Biochemist: The surface our nanobody covers is a mostly helical patch on a DUF1801 domain-containing protein from Bacteroidota, where hydrophobic side chains lie among charged ones, many of them acidic.

The target sequence is: MAKTKPTDQNVTDFINAIPHETRRKDGFFILDMMKRITGLEPVIWGPSIIGFGSYHYKYDSGHEGDAPLIAFSPRKQHQVLYVLSNFKGQEELLKKLGKYKTGKVCLYVTRLENIDLEVLEEIVQKAWDHNTK

The starting nanobody is: QVQLQESGGGLVQPGGSLRLSCAASGYTDNLYSMNWVRQAPGEGREWVSGIYVIGGITYYADSVKGRFTIARDNVKNTLYLLMDSLKSDDTAVYYCARKVRPSRNKLGFDYWGQGTQVTVSS

Structure prediction before any mutation:
């Protein structure tokens, strides 16, 4: 996996360029949510990850870099939210969320209308709180 | 301050349709969501439908999903609820309500209208 690095790309222009209307509108909702929760301005990492905050990592091999503390990526078929930090109560909240899929640290949502957005707010808030301890 | 006024209520037969309107006066740029809430006689308030200002995402209570449609007219600063396939269970006073910020209180709205009566009677 290539390292994802911050860029100077304008976030609003990036989301406005998304051709799929639902992806674009949902993208702006998540952008606003994460800005409010973090109090930070977003930064695009790599080609498509809209990240908030940063932390430094260093592997035993000596490889090191930076990553956002929370992030999301509007993709062709879904939103990817990088918010599954194994925080306390994570599974209970996911049970209330609605229609979603999960990966290792990723939450996948096709349309925000298919989930409870107040539950999503809580998931993102708890992820942020967990990651900023 | 925002002032909200509902209209379009009335008496309708089961299976009929109504369109509720909620006109807003006053100004705010920090509006988070616009909602419809109803209260049947002798019962608590029930959230019916909402629309999120950013993104325009719409959401419905299970009891009305597929029958009711929420819509917003930004030019007229008006919120609508189109109600189709009305049932006697839909009889209630209908309020429009707004949140100006996210809130974990599901019925914690910052502004409420006065309500409009919808009566579904055979």
């Amino acid at each position: 996996m290539a390292k994802t690095k911050p860029t100077d790309q304008n976030v609003t222009d990036f989301i406005n360029a998304i051709p799929h209307e639902t992806r674009r509108k949902d993208g702006f909702f998540i952008l606003d949510m994460m800005k409010r929760i973090t109090g930070l301005e977003p930064v695009i990492w790599g080609p498509s990850i809209i990240g908030f905050g940063s932390y430094h990592y260093k592997y035993d091999s000596g490889h090191e870099g930076d990553a956002p503390l929370i992030a999301f990526s509007p993709r062709k078929q879904h939103q990817v939210l990088y918010v599954l930090s194994n925080f306390k109560g994570q599974e209970e909240l996911l049970k209330k969320l609605g229609k979603y899929k999960t990966g290792k640290v990723c939450l996948y949502v096709t349309r925000l209308e298919n989930i409870d957005l107040e539950v999503l707010e809580e998931i993102v808030q708890k992820a942020w709180d967990h990651n900023t301890k | 301050q925002v002032q909200l006024q509902e209209s379009g209520g009335g008496l309708v037969q089961p299976g009929g349709s109504l369109r509720l309107s909620c006109a807003a006066s006053g100004y705010t740029d920090n509006l988070y969501s616009m909602n419809w809430v109803r209260q049947a006689p002798g019962e608590g308030r029930e959230w019916v439908s909402g629309i999120y200002v950013i993104g325009g995402i719409t959401y419905y209570a299970d009891s009305v999903k597929g029958r009711f449609t929420i819509a917003r007219d930004n030019v007229k600063n008006t919120l609508y609820l189109l109600m189709d396939s009305l049932k006697s269970d839909d009889t209630a006073v209908y309020y429009c309500a707004r949140k100006v910020r996210p809130s974990r209180n599901k019925l914690g709205f910052d502004y409420w209208g006065q309500g409009t009566q919808v009566t579904v009677s055979s």

Structural biologist: Numbering runs sequentially along each chain, with no antibody scheme. All structures and outcomes here come from computation rather than experiment.

Biochemist: Take this claim: a design with Y52W and P102D binds about as well as the start. True or false?

Structural biologist: False; it is predicted to bind far worse. In the binder's CDR2, Tyr52 rests against target Phe29 and Leu117 and hydrogen-bonds to Glu118, while Pro102 in CDR3 meets target Arg36 and Glu121. The variant cannot be placed reliably, and neither replacement can be blamed alone. The start remains the incumbent, our best so far.

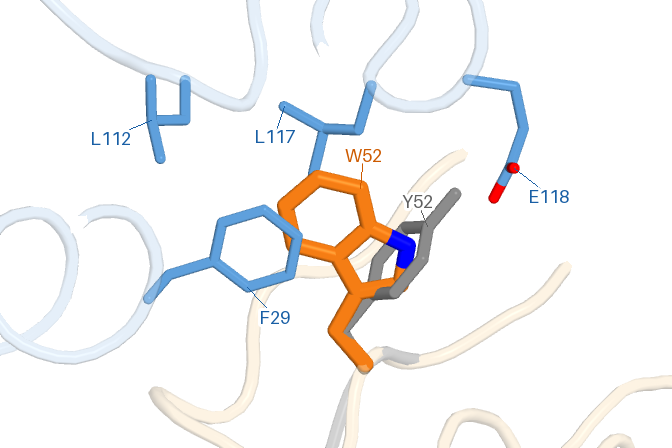
Y52W overlaid on the earlier pose near target Phe29, Leu117 and Glu118, with the old side chain gray, the new orange and target residues blue. Here and below, any dashes link polar atoms that lie close in one sampled model; the discussion ignores those that don't recur across predictions.

Biochemist: True or false: F109I would boost affinity.

Structural biologist: True, predicted affinity goes up, and this becomes the incumbent. Neither phenylalanine nor isoleucine at this CDR3 position touches the target consistently. Binder Tyr32 in CDR1 gains a hydrogen bond to target Glu118, so the effect may be indirect, through how the loops settle.

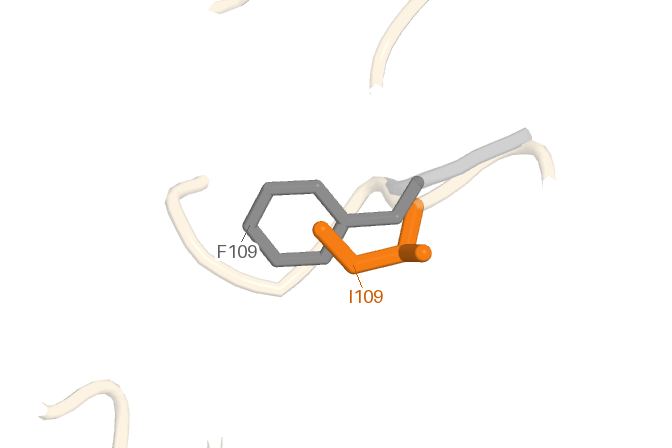
F109I, with no target residue close enough to draw.

Biochemist: Is the I54E design a poorer binder than the incumbent?

Structural biologist: Yes, poorer by prediction. Ile54 in CDR2 lies against target Phe28 and Asp32. Glutamate trades the Phe28 contact for Phe29 and brings its negative charge close to Asp32, suggesting both repulsion and a poorer hydrophobic fit.

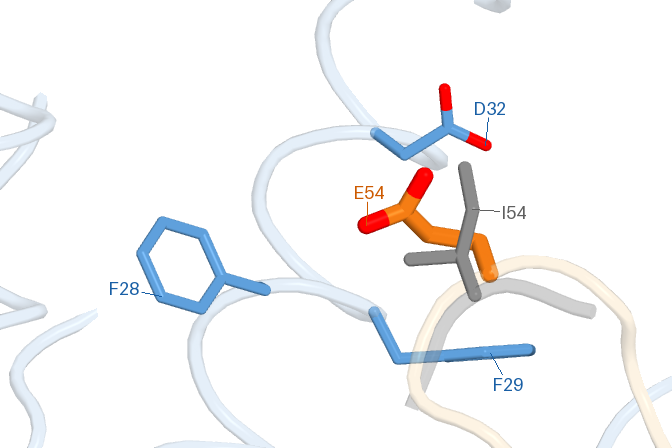
I54E beside target Phe28, Phe29 and Asp32.

Biochemist: Does R104K weaken or strengthen the association?

Structural biologist: It weakens it in the model. Arg104 in CDR3 forms a salt bridge with target Glu122 and leans on Glu118, despite the target's positive Lys96 nearby. Lysine keeps the bridge but loses the Glu118 contact, so charge alone seems insufficient.

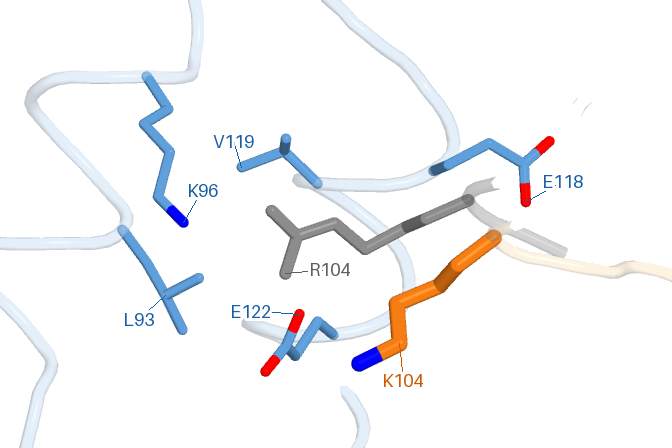
R104K among target Lys96, Glu118 and Glu122.

Biochemist: Suppose I claim the P102M design and the incumbent bind about equally.

Structural biologist: False; its computed binding is far worse. Proline's contacts with target Arg36 and Glu121 give way to a complex with no dependable arrangement. Its ring restricts the backbone, which may hold CDR3 in a shape that fits.

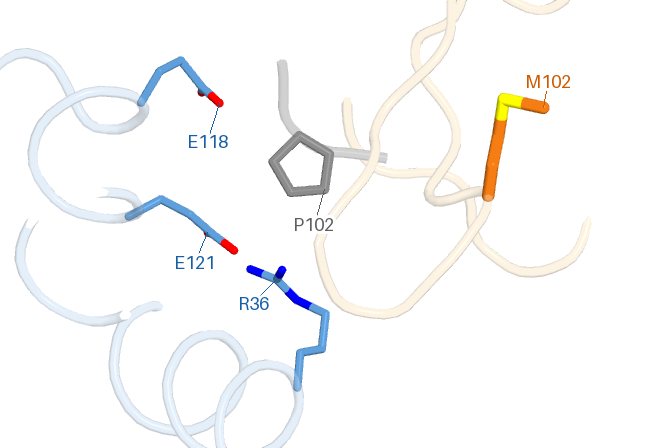
P102M overlaid on the earlier pose, with target Arg36, Glu118 and Glu121.

Biochemist: True or false: L31T together with I54V would raise affinity.

Structural biologist: True, predicted affinity rises, and both replacements carry forward. Position 31 in CDR1 makes no lasting target contact before or after. Valine keeps isoleucine's contacts with target Phe28 and Asp32, and binder Tyr32 now also presses against target Glu118. I cannot apportion the credit between the two.

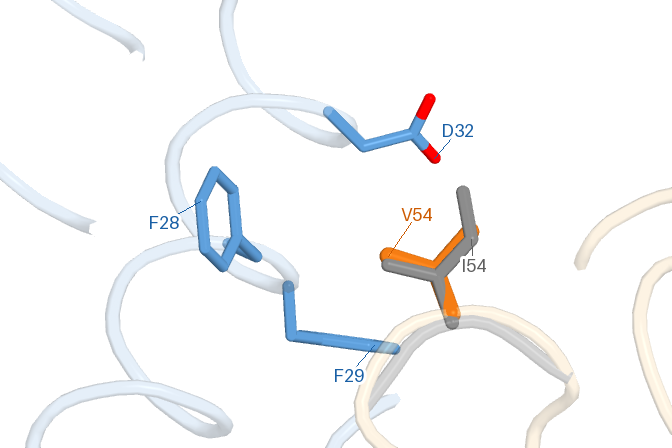
I54V next to target Phe28, Phe29 and Asp32.

Biochemist: Is the Y59F design a poorer binder than this incumbent?

Structural biologist: No, it is predicted to be about equivalent, so the incumbent stays. Tyr59 in CDR2 hydrogen-bonds to the backbone of target Leu112 and Ile115 and touches Leu117. Phenylalanine, lacking the hydroxyl, loses those bonds but touches Glu113 as well as Leu117, which perhaps compensates. Binder Tyr32 also stops packing against target Glu118.

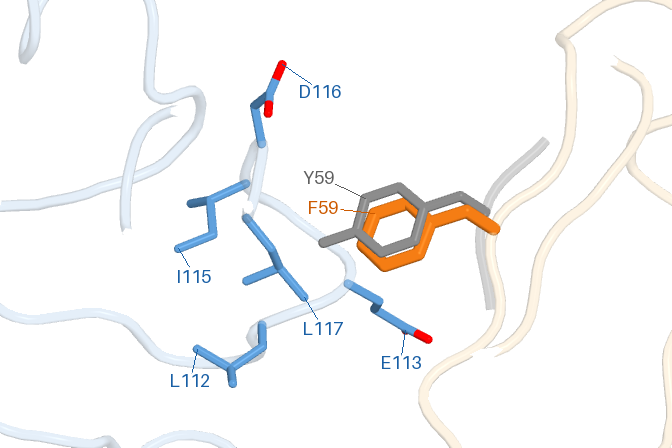
Y59F with target Leu112, Glu113, Ile115 and Leu117.

Biochemist: Does Y59K weaken or strengthen the association?

Structural biologist: It strengthens the modelled association and joins the incumbent. Lysine retains tyrosine's partners and adds both packing and a backbone hydrogen bond with target Glu113. Its ammonium group plausibly suits the clustered carbonyl oxygens while its carbon chain lies along Leu117. Around target Glu118, binder Tyr52 gains packing, Tyr32 loses it, and Ser103 loses a backbone hydrogen bond.

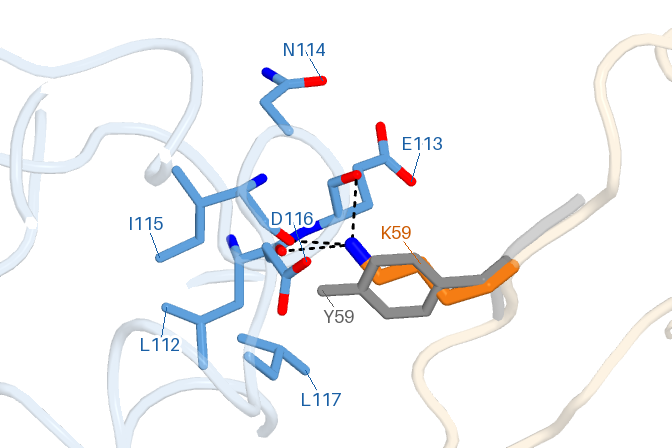
Y59K along the target stretch from Leu112 to Leu117.

Biochemist: My claim is that K59Y with P102V leaves binding about equal. True or false?

Structural biologist: False; predicted binding is far worse. The incumbent's Lys59 holds the target backbone and its Pro102 touches target Glu121, but the variant has no trustworthy placement. The previous incumbent docks with Tyr59 and differs from this design only at 102, which implicates the valine.

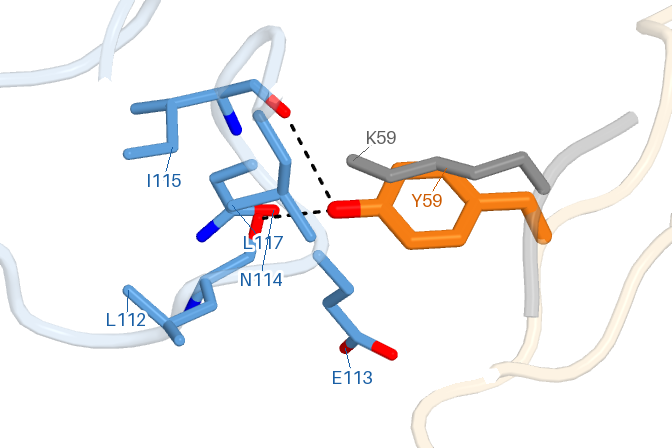
K59Y near target Leu112, Glu113, Ile115 and Leu117.

Biochemist: True or false: V54W would improve affinity.

Structural biologist: False; expected affinity goes down. Tryptophan still touches target Asp32 and adds a hydrogen bond to it, but gives up valine's contact with Phe28. The large ring probably fits this spot less well than a compact aliphatic group.

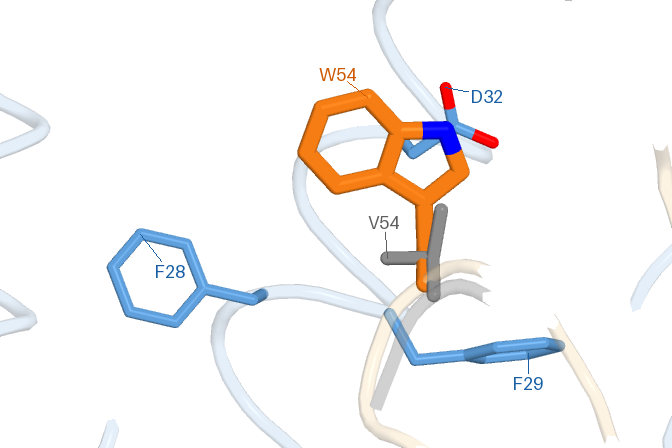
V54W alongside target Phe28, Phe29 and Asp32.

Biochemist: Does R104F make a poorer binder than the incumbent?

Structural biologist: Yes, a much poorer one in the predictions. Phenylalanine touches target Glu122 but cannot form arginine's salt bridge, and it loses the Glu118 contact. Target Glu118 also loses its hydrogen bond from binder Tyr32 and its packing with Tyr52. A new salt bridge to it from binder Lys99 apparently cannot make up the difference.

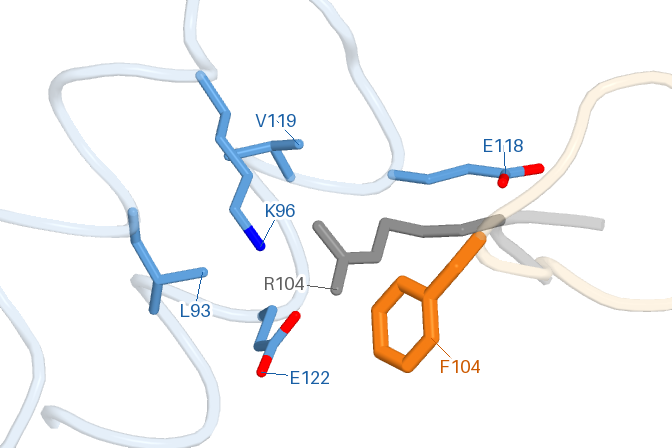
R104F with target Lys96, Glu118 and Glu122.

Biochemist: Does V54Q strengthen or weaken the association?

Structural biologist: It greatly weakens the computed association. Valine sits against target Phe28 and Asp32, whereas the glutamine design yields no reliable complex to inspect. Since glutamine is neutral, I infer that a longer polar side chain is unwelcome here even without a charge.

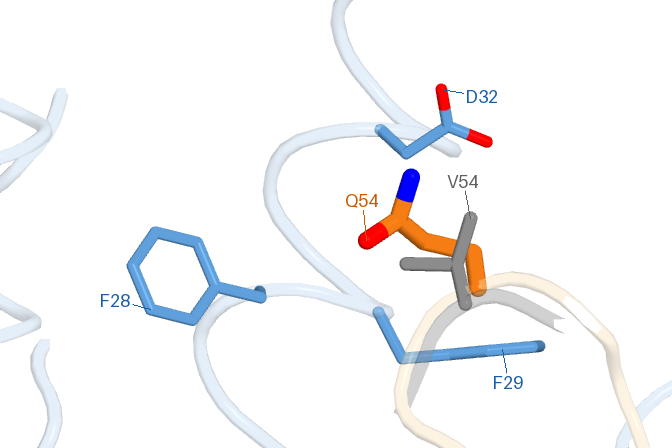
V54Q near target Phe28, Phe29 and Asp32.

Biochemist: Consider the claim that a design with V54I and K59Y binds about as well as the incumbent.

Structural biologist: False; it is expected to bind far worse. Isoleucine keeps valine's partners, while tyrosine gives up lysine's packing and hydrogen bond with target Glu113. At target Glu118, binder Ser103 regains its backbone bond and Tyr52 loses its packing. The losses fit a preference for Lys59, though either replacement may contribute.

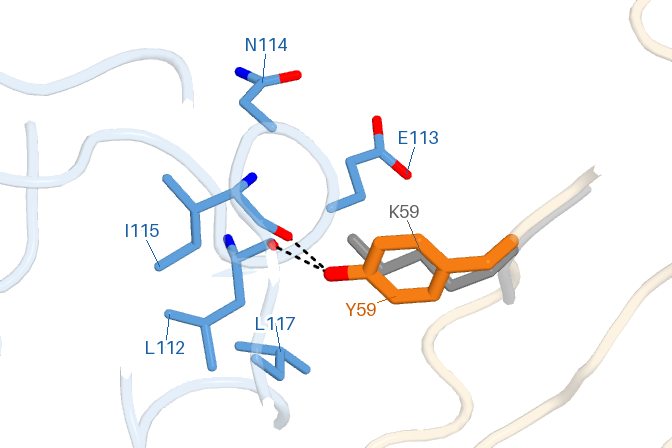
K59Y beside target Leu112, Glu113, Ile115 and Leu117.

Biochemist: True or false: K59F plus P102W would boost affinity.

Structural biologist: False; predicted affinity falls sharply. No convincing bound arrangement emerges, so the new contacts are unknown. Phenylalanine's side chain cannot donate lysine's hydrogen bonds to the target backbone, and tryptophan removes the proline beside target Glu121. Either could be costly.

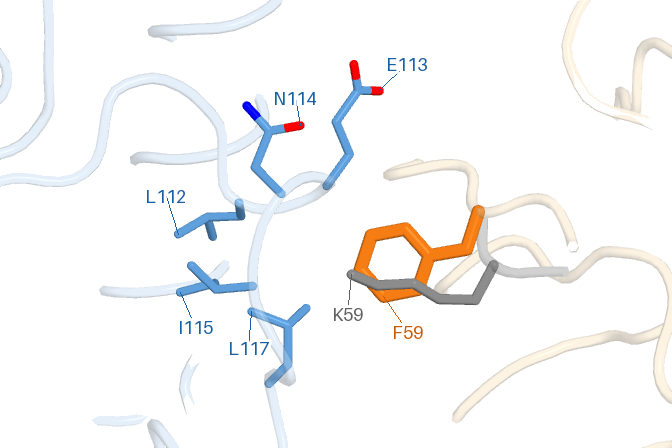
K59F among target Leu112, Glu113, Ile115 and Leu117.

Biochemist: Is a design with K59L and P102Y a poorer binder than the incumbent?

Structural biologist: Yes, far poorer as modelled, and its position on the target is uncertain. Leucine lacks lysine's hydrogen-bonding tip, and tyrosine may loosen the loop that meets target Glu121. This resembles the other designs lacking Pro102, but the two effects cannot be separated.

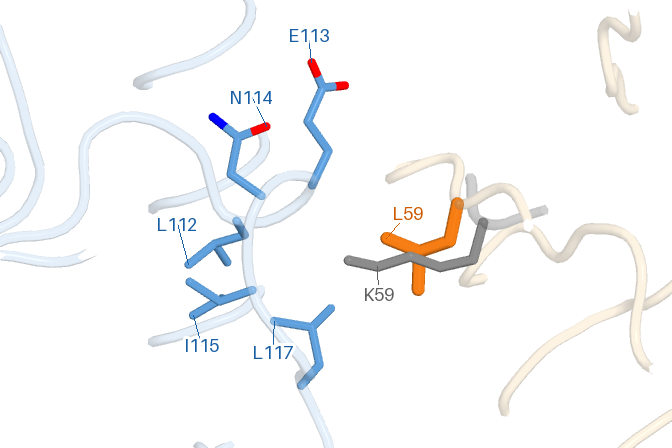
K59L with target Leu112, Glu113, Ile115 and Leu117.

Biochemist: Which design comes out best overall?

Structural biologist: The one carrying L31T, I54V, Y59K and F109I. It is predicted to bind far better than the start, with a confidently modelled interface.

Its sequence is: QVQLQESGGGLVQPGGSLRLSCAASGYTDNTYSMNWVRQAPGEGREWVSGIYVVGGITKYADSVKGRFTIARDNVKNTLYLLMDSLKSDDTAVYYCARKVRPSRNKLGIDYWGQGTQVTVSS

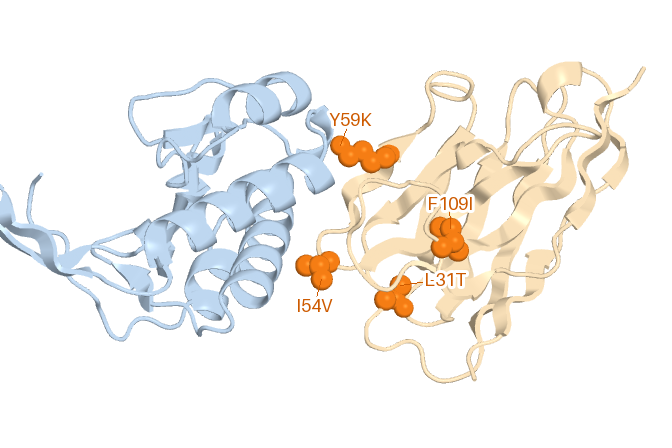
The final complex, with the target pale blue, the binder pale orange and side chains that differ from the start as orange spheres.

Biochemist: What does this target want from a binder?

Structural biologist: The predictions favor a CDR2 that covers the hydrophobic patch, with binder Tyr52 and Ile57 against target Phe29 and Leu117, although neither is varied alone. At binder position 54 they favor a compact aliphatic side chain against target Phe28 and Asp32, and at 59 a lysine bonding to the backbone of target Leu112, Glu113 and Ile115.

In CDR3 they favor proline at 102 beside target Glu121, arginine at 104 reaching target Glu118 and Glu122, and isoleucine over phenylalanine at 109, outside the contact surface. Binder Tyr32 and Tyr52 supply hydrogen bonds to target Glu118. They argue against long polar or bulky residues at 54, against lysine or phenylalanine at 104, and most consistently against replacing Pro102.